# Substitutions in a minibinder against a DUF2147 domain-containing protein

A loop tyrosine that offers a partner both its ring and its backbone marks the binding site on our target, a DUF2147 domain-containing protein. The binder is a 65-residue minibinder. All structures and outcomes here are computed predictions, untested by experiment.

Target sequence: MRALITALALTASLASAQTPPVASPYAALAGEWSVDLRVALTDPAYSKAMVLNIGTDRAITGSFYDSEILAGRAGTAQGRQCVAFRTTDGQGMYHSSACLIDGKMVGQTWAEGRNFVLPWTATRK

Starting binder: NKKVTEADYIFFKQLFFPFLDEQLENGFEEDSEVFEELLQIYADLKDEYSVEEIKEIVLEYLKSR

A model of the two together, with the target as the first chain:
Amino acid sequence: MRALITALALTASLASAQTPPVASPYAALAGEWSVDLRVALTDPAYSKAMVLNIGTDRAITGSFYDSEILAGRAGTAQGRQCVAFRTTDGQGMYHSSACLIDGKMVGQTWAEGRNFVLPWTATRK
Amino acid sequence: NKKVTEADYIFFKQLFFPFLDEQLENGFEEDSEVFEELLQIYADLKDEYSVEEIKEIVLEYLKSR
């Protein structure tokens, strides 16, 4: 009785102790991306890395365009998963956001002090 | 060399692509390495030289390749 209950409880506990890893709710957004910055798709190739580290608290660290990500955040609404963050080149602030659509990041950068928006797409490296 | 910024890329494209399209269609090499070299020249010089002066420097660079 005790040995069978202990063996079943241990087996059930071992099966329960085979806990799945804690899933990151934003694993599909995280990682390294190649951002295609071409204004026209017929232009010479021009891309930059976007590296996203996303915590369970939705905070984002990493880099874009060789600059540290500031105030980065992930979010989900209306069936979309999106990121938003700032970077700076020391002369002005850039605001970027993107959503995951069909395995690609579709987004844009707004250069606040330079008065432009550059739409872009990114593919996972 | 100065760090090339996203703003540098946008302004370089706006100011130079009609000129570059003419020069590249005239037999200059069209690839991403040449483009990035020209973009670097712009980024290095934009605060000290006029657009027209930089176009002259870019043309000389392209002809000397």

That tyrosine is the target's Y65. At the start, the binder's first helix places E6 against it, A7 beside target Y94, Y9 against target L37 and V39, and I10 over target F116 and L118. The second helix lies along target P44, A45 and Y46. Each round modifies the best design so far, called the baseline, and is judged against it.

1. Y9->W, placed in the baseline, shifts predicted binding sharply for the worse. The tyrosine, in the first helix, rests against target L37, V39 and Y46 and hydrogen-bonds to the backbone of L37 and V39. With tryptophan there is no reliable bound structure, perhaps because its larger ring lacks the hydroxyl and fits poorly.

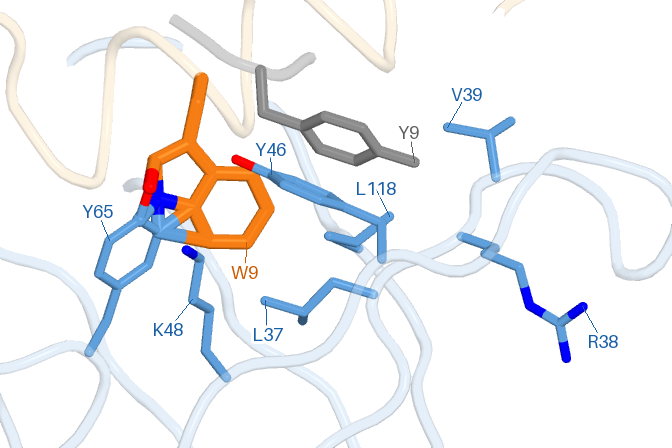
Y9->W near target L37, V39 and Y46, with the old side chain gray, the new one orange and target residues blue. Here and below, any dashes link polar atoms that lie close in one sampled model; the description keeps to bonds found in a majority of the models.

2. For predicted binding, K3->M/E6->Q is highly detrimental. In the baseline, the binder's loop residue K3 hydrogen-bonds to target S67 and the backbone of D66, while E6 lies against target Y65, Y94 and T109. The variant cannot be placed with confidence. Losing the lysine's bonds may matter, but the two effects cannot be separated.

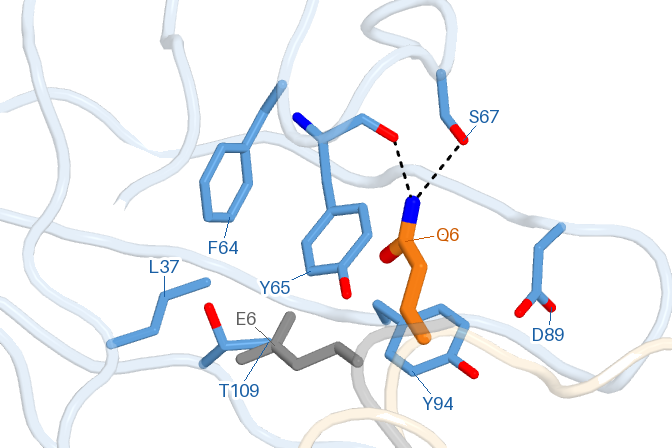
E6->Q among target Y65, Y94 and T109.

3. From what the model says, E6->H/A7->F likely diminishes binding. The binder's A7 sits against target R114 and F116, its backbone hydrogen-bonded to Y94. Rings at adjacent first-helix positions may crowd this patch, though the variant's placement is uncertain and neither substitution can be blamed alone.

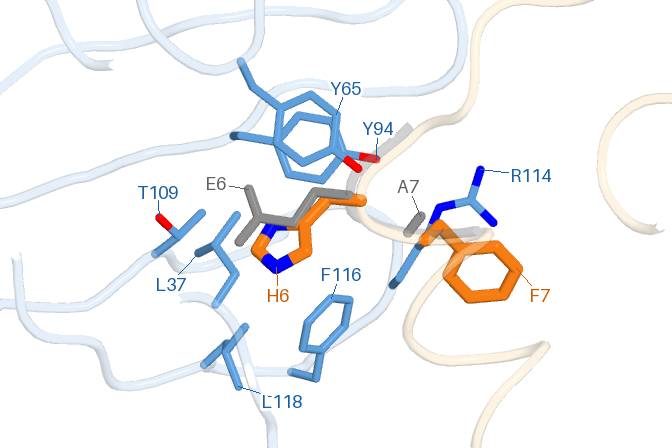
E6->H/A7->F beside target Y65, Y94, R114 and F116.

4. All told, the F17->R variant is predicted to bind more strongly, and it becomes the baseline. The first-helix phenylalanine leans on target D43 and P44, whereas arginine makes no lasting contact. Elsewhere, binder V4 gains a backbone hydrogen bond to target Y65, and binder E30 meets target P44. A positive charge plausibly suits the acidic D43 better, but no direct pairing shows this here.

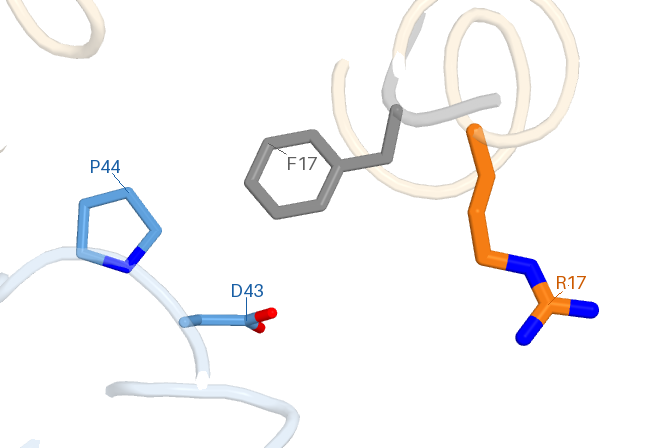
F17->R near target D43 and P44.

5. Relative to the baseline, E6->W is expected to bind far worse. The glutamate fits against target Y65, Y94 and T109, with a backbone hydrogen bond to Y65. Tryptophan yields no dependable pose, suggesting that its rigid double ring is too bulky for that space.

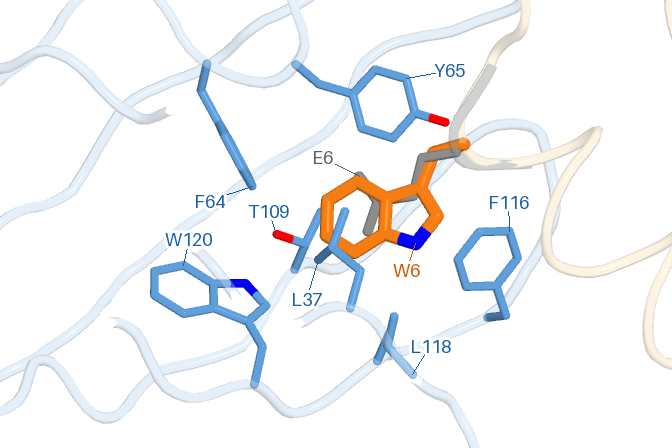
E6->W among target F64, Y65, T109 and F116.

6. E36->P, introduced into the baseline, shifts modelled binding very unfavorably. The binder's E36 only grazes target A45 and Y46, yet the variant has no convincing bound position. Proline lacks the backbone hydrogen that a helix needs, so it may distort the second helix and displace neighboring contacts.

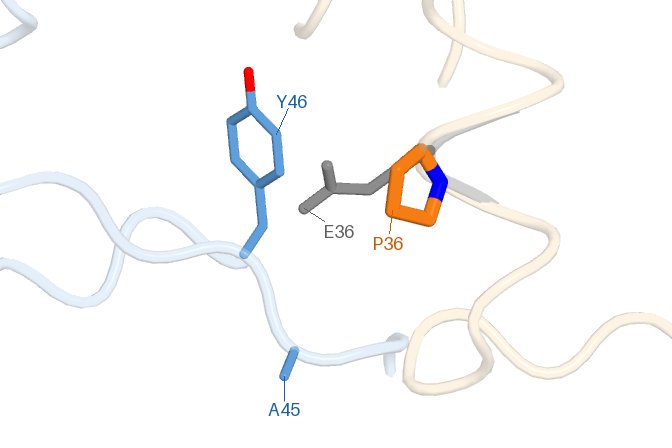
E36->P near target A45 and Y46, with the variant laid onto the earlier design's pose.

7. For computed binding, A7->V is severely detrimental. Alanine tucks against target R114 and F116 while its backbone bonds to Y94; with valine, the model cannot settle on a complex. A branched side chain probably obstructs this close approach, and valine is also less at home in a helix.

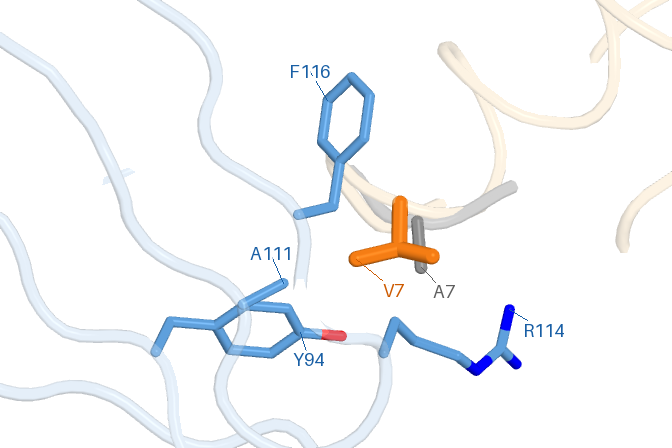
A7->V beside target Y94, A111, R114 and F116.

8. By the model's account, Y9->A likely weakens binding greatly. Alanine has neither the ring that covers target L37, V39 and Y46 nor a hydroxyl to reach the V39 backbone, and no trustworthy pose emerges. Since both enlarging and shrinking the residue hurt, the fit here appears specific.

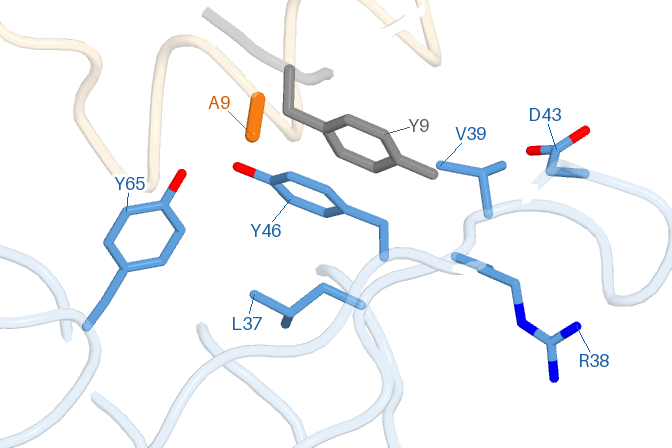
Y9->A near target L37, V39 and Y46.

9. On the whole, the E6->M variant is predicted to bind far more strongly, and it is carried forward. Methionine keeps the contacts with target Y65, Y94 and T109, including the backbone bond, and adds L37, F64, F116 and L118. This pocket is largely nonpolar. A flexible, uncharged chain likely fills it without the cost of stripping water from a carboxylate.

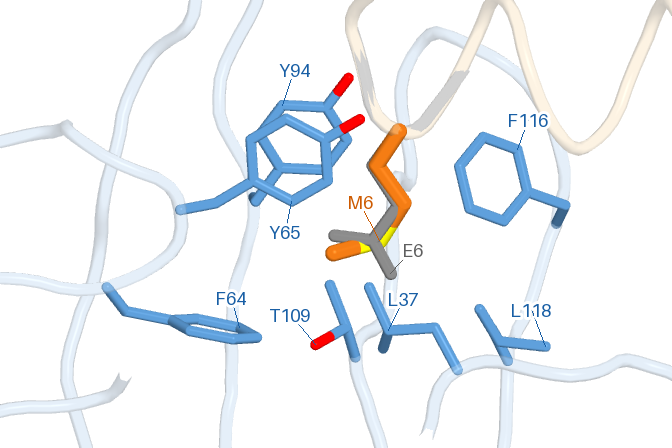
E6->M among target L37, F64, Y65, Y94, T109, F116 and L118.

10. Against the new baseline, A7->F is expected to bind much worse. Phenylalanine retains alanine's contacts with target Y94, R114 and F116, but binder F11 parts from R114. That small change hardly accounts for so large a drop, though crowding would fit the valine result too.

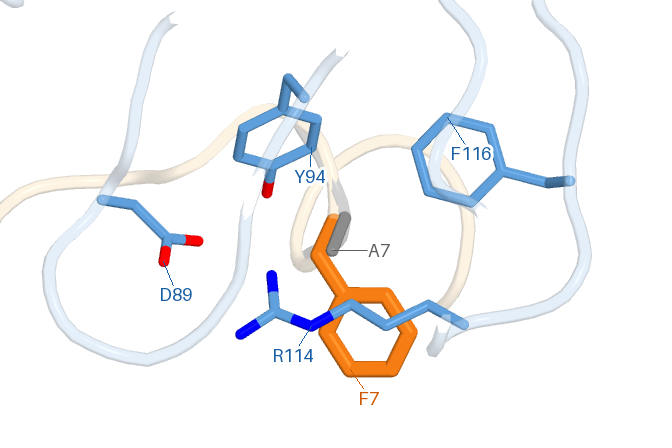
A7->F beside target D89, Y94, R114 and F116.

11. D31->L, placed in the baseline, moves predicted binding steeply downward. The aspartate, in a binder loop, merely brushes target P44, and leucine finds no steady partner. The whole pose shifts, however: binder V4, T5 and M6 lose their backbone bonds to target Y65, while T5, M6 and A7 make new contacts with target Q91, D89 and Y94, respectively. Local contacts do not explain this; the aspartate may help shape the binder's own loop.

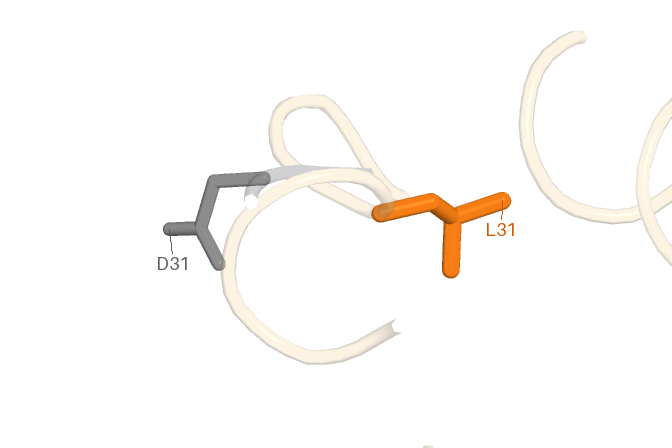
D31->L, with the old binder laid onto the new pose and no target residue close enough to draw.

12. For modelled binding, Y9->R is strongly detrimental. Tyrosine lies against target L37, V39 and Y46 and bonds to the V39 backbone, whereas the arginine variant has no reliable placement. Arginine can donate hydrogen bonds, but its charge probably sits badly among these nonpolar side chains.

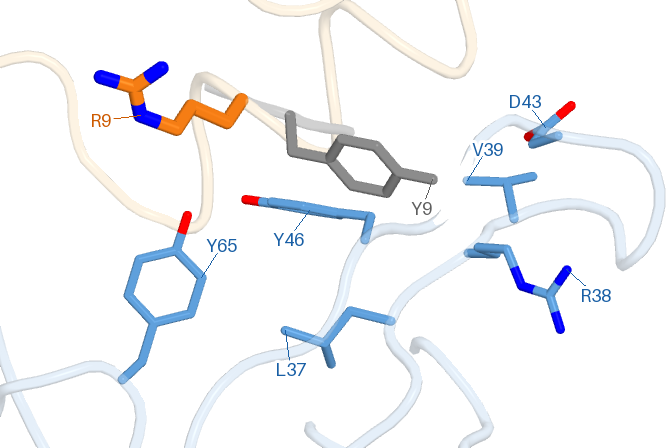
Y9->R near target L37, V39, D43 and Y46.

13. According to the model, K13->V likely enhances binding, so it joins the baseline. This first-helix position gives up a salt bridge to target D43 but stays against V39. Binder E36 gains contact with target Y46, while binder F11 loses target R114. A compact nonpolar neighbor for V39 may be worth more than the salt bridge, since charge pairs near water often contribute little.

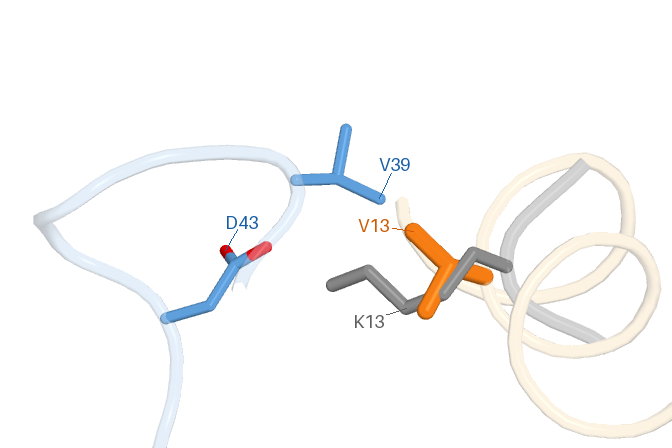
K13->V beside target V39 and D43.

14. All told, the M6->L variant is predicted to bind far more weakly. Leucine still touches target Y65 and Y94 but misses F64, T109, F116 and L118, and its backbone bond moves from Y65 to target D89. Binder Y9 also loses target V39, and binder A7 loses target R114, despite gains at binder K3, T5 and F11. Being nonpolar seems insufficient: the pocket apparently needs methionine's slender reach.

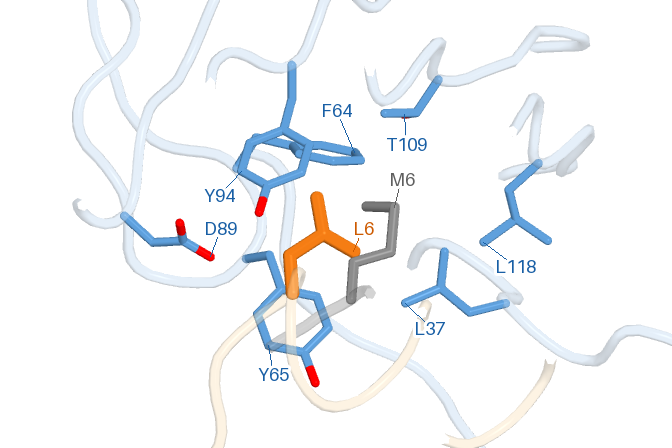
M6->L among target F64, Y65, D89, Y94 and T109.

15. Compared with the baseline, Y9->L is expected to bind far worse. Leucine keeps target Y46 but loses the packing and hydrogen bonds at L37 and V39. Binder M6 and A7 also lose their backbone bonds to target Y65 and Y94, and M6 leaves target L118. The tyrosine's ring and hydroxyl together seem to help seat the first helix.

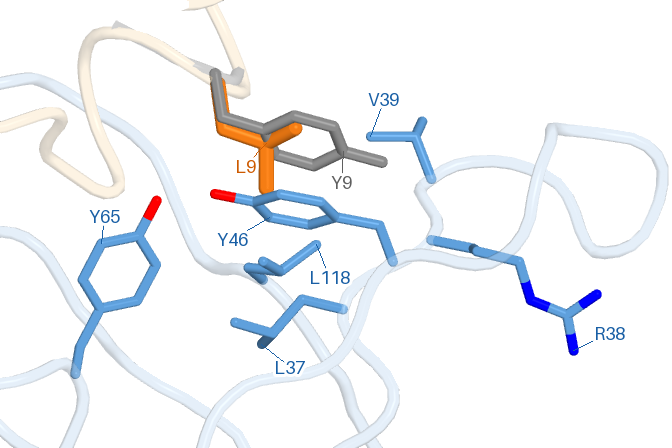
Y9->L near target L37, V39, Y46 and Y65.

16. I10->M, set into the baseline, leaves predicted binding about where it was, so isoleucine stays. Both side chains extend from the first helix onto target strand residues F116 and L118. This nonpolar patch appears less selective about shape than the pocket around binder M6.

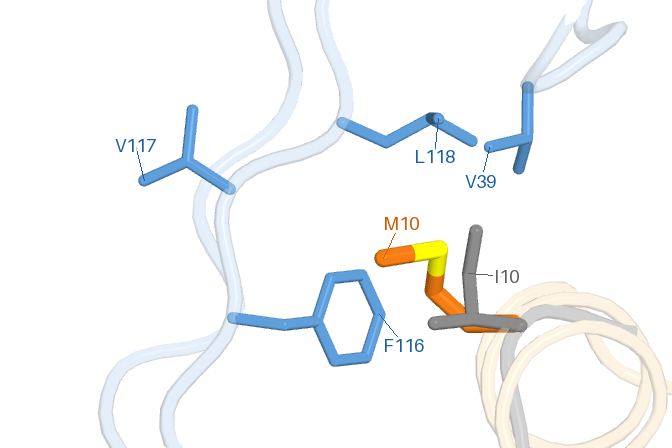
I10->M over target F116 and L118.

17. For predicted binding, I10->V/E30->I is beneficial, and both substitutions are kept. Valine still covers target F116 and L118, while isoleucine in the binder's loop only skims target P44, where glutamate rested more firmly. Binder Y9 now reaches target L118, binder F11 regains target R114, and binder R17 forms a salt bridge with target D43. A smaller residue at position 10 may let the helix settle closer, but neither substitution is tested alone.

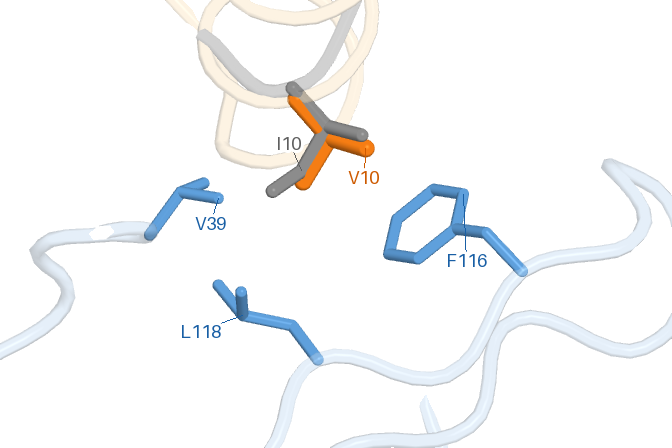
I10->V near target V39, F116 and L118.

The best design overall carries E6->M/I10->V/K13->V/F17->R/E30->I. It is predicted to bind far better than the start, and its interface is modelled with confidence.

Final binder: NKKVTMADYVFFVQLFRPFLDEQLENGFEIDSEVFEELLQIYADLKDEYSVEEIKEIVLEYLKSR

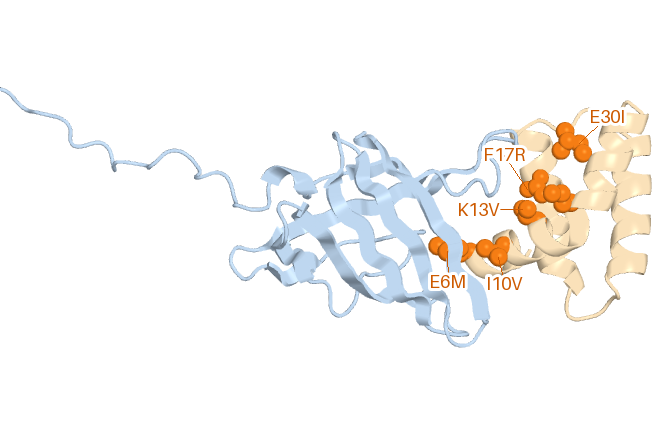
The final complex, with the target pale blue, the binder pale orange and side chains that differ from the start as orange spheres.

The predictions favor a binder whose first helix carries the interface through positions 6, 7 and 9. Position 6 does best with methionine, long and unbranched, reaching among target F64, Y65, Y94, T109 and L118. Position 7 favors a small alanine against target R114 and F116. Position 9 favors tyrosine, which both packs against target L37 and V39 and bonds to their backbone.

Around this core, the best design places compact nonpolar residues at 10 and 13 and an arginine at 17 near target D43. Binder V4 and T5 hold target Y65 through their backbone, and binder F35, E36 and L39 cover target Y46. The predictions argue against charge, branching or a bulky ring at 6, larger residues at 7, replacing the tyrosine at 9, proline at 36 and leucine at 31, even though those last two positions had little contact with the target when tested.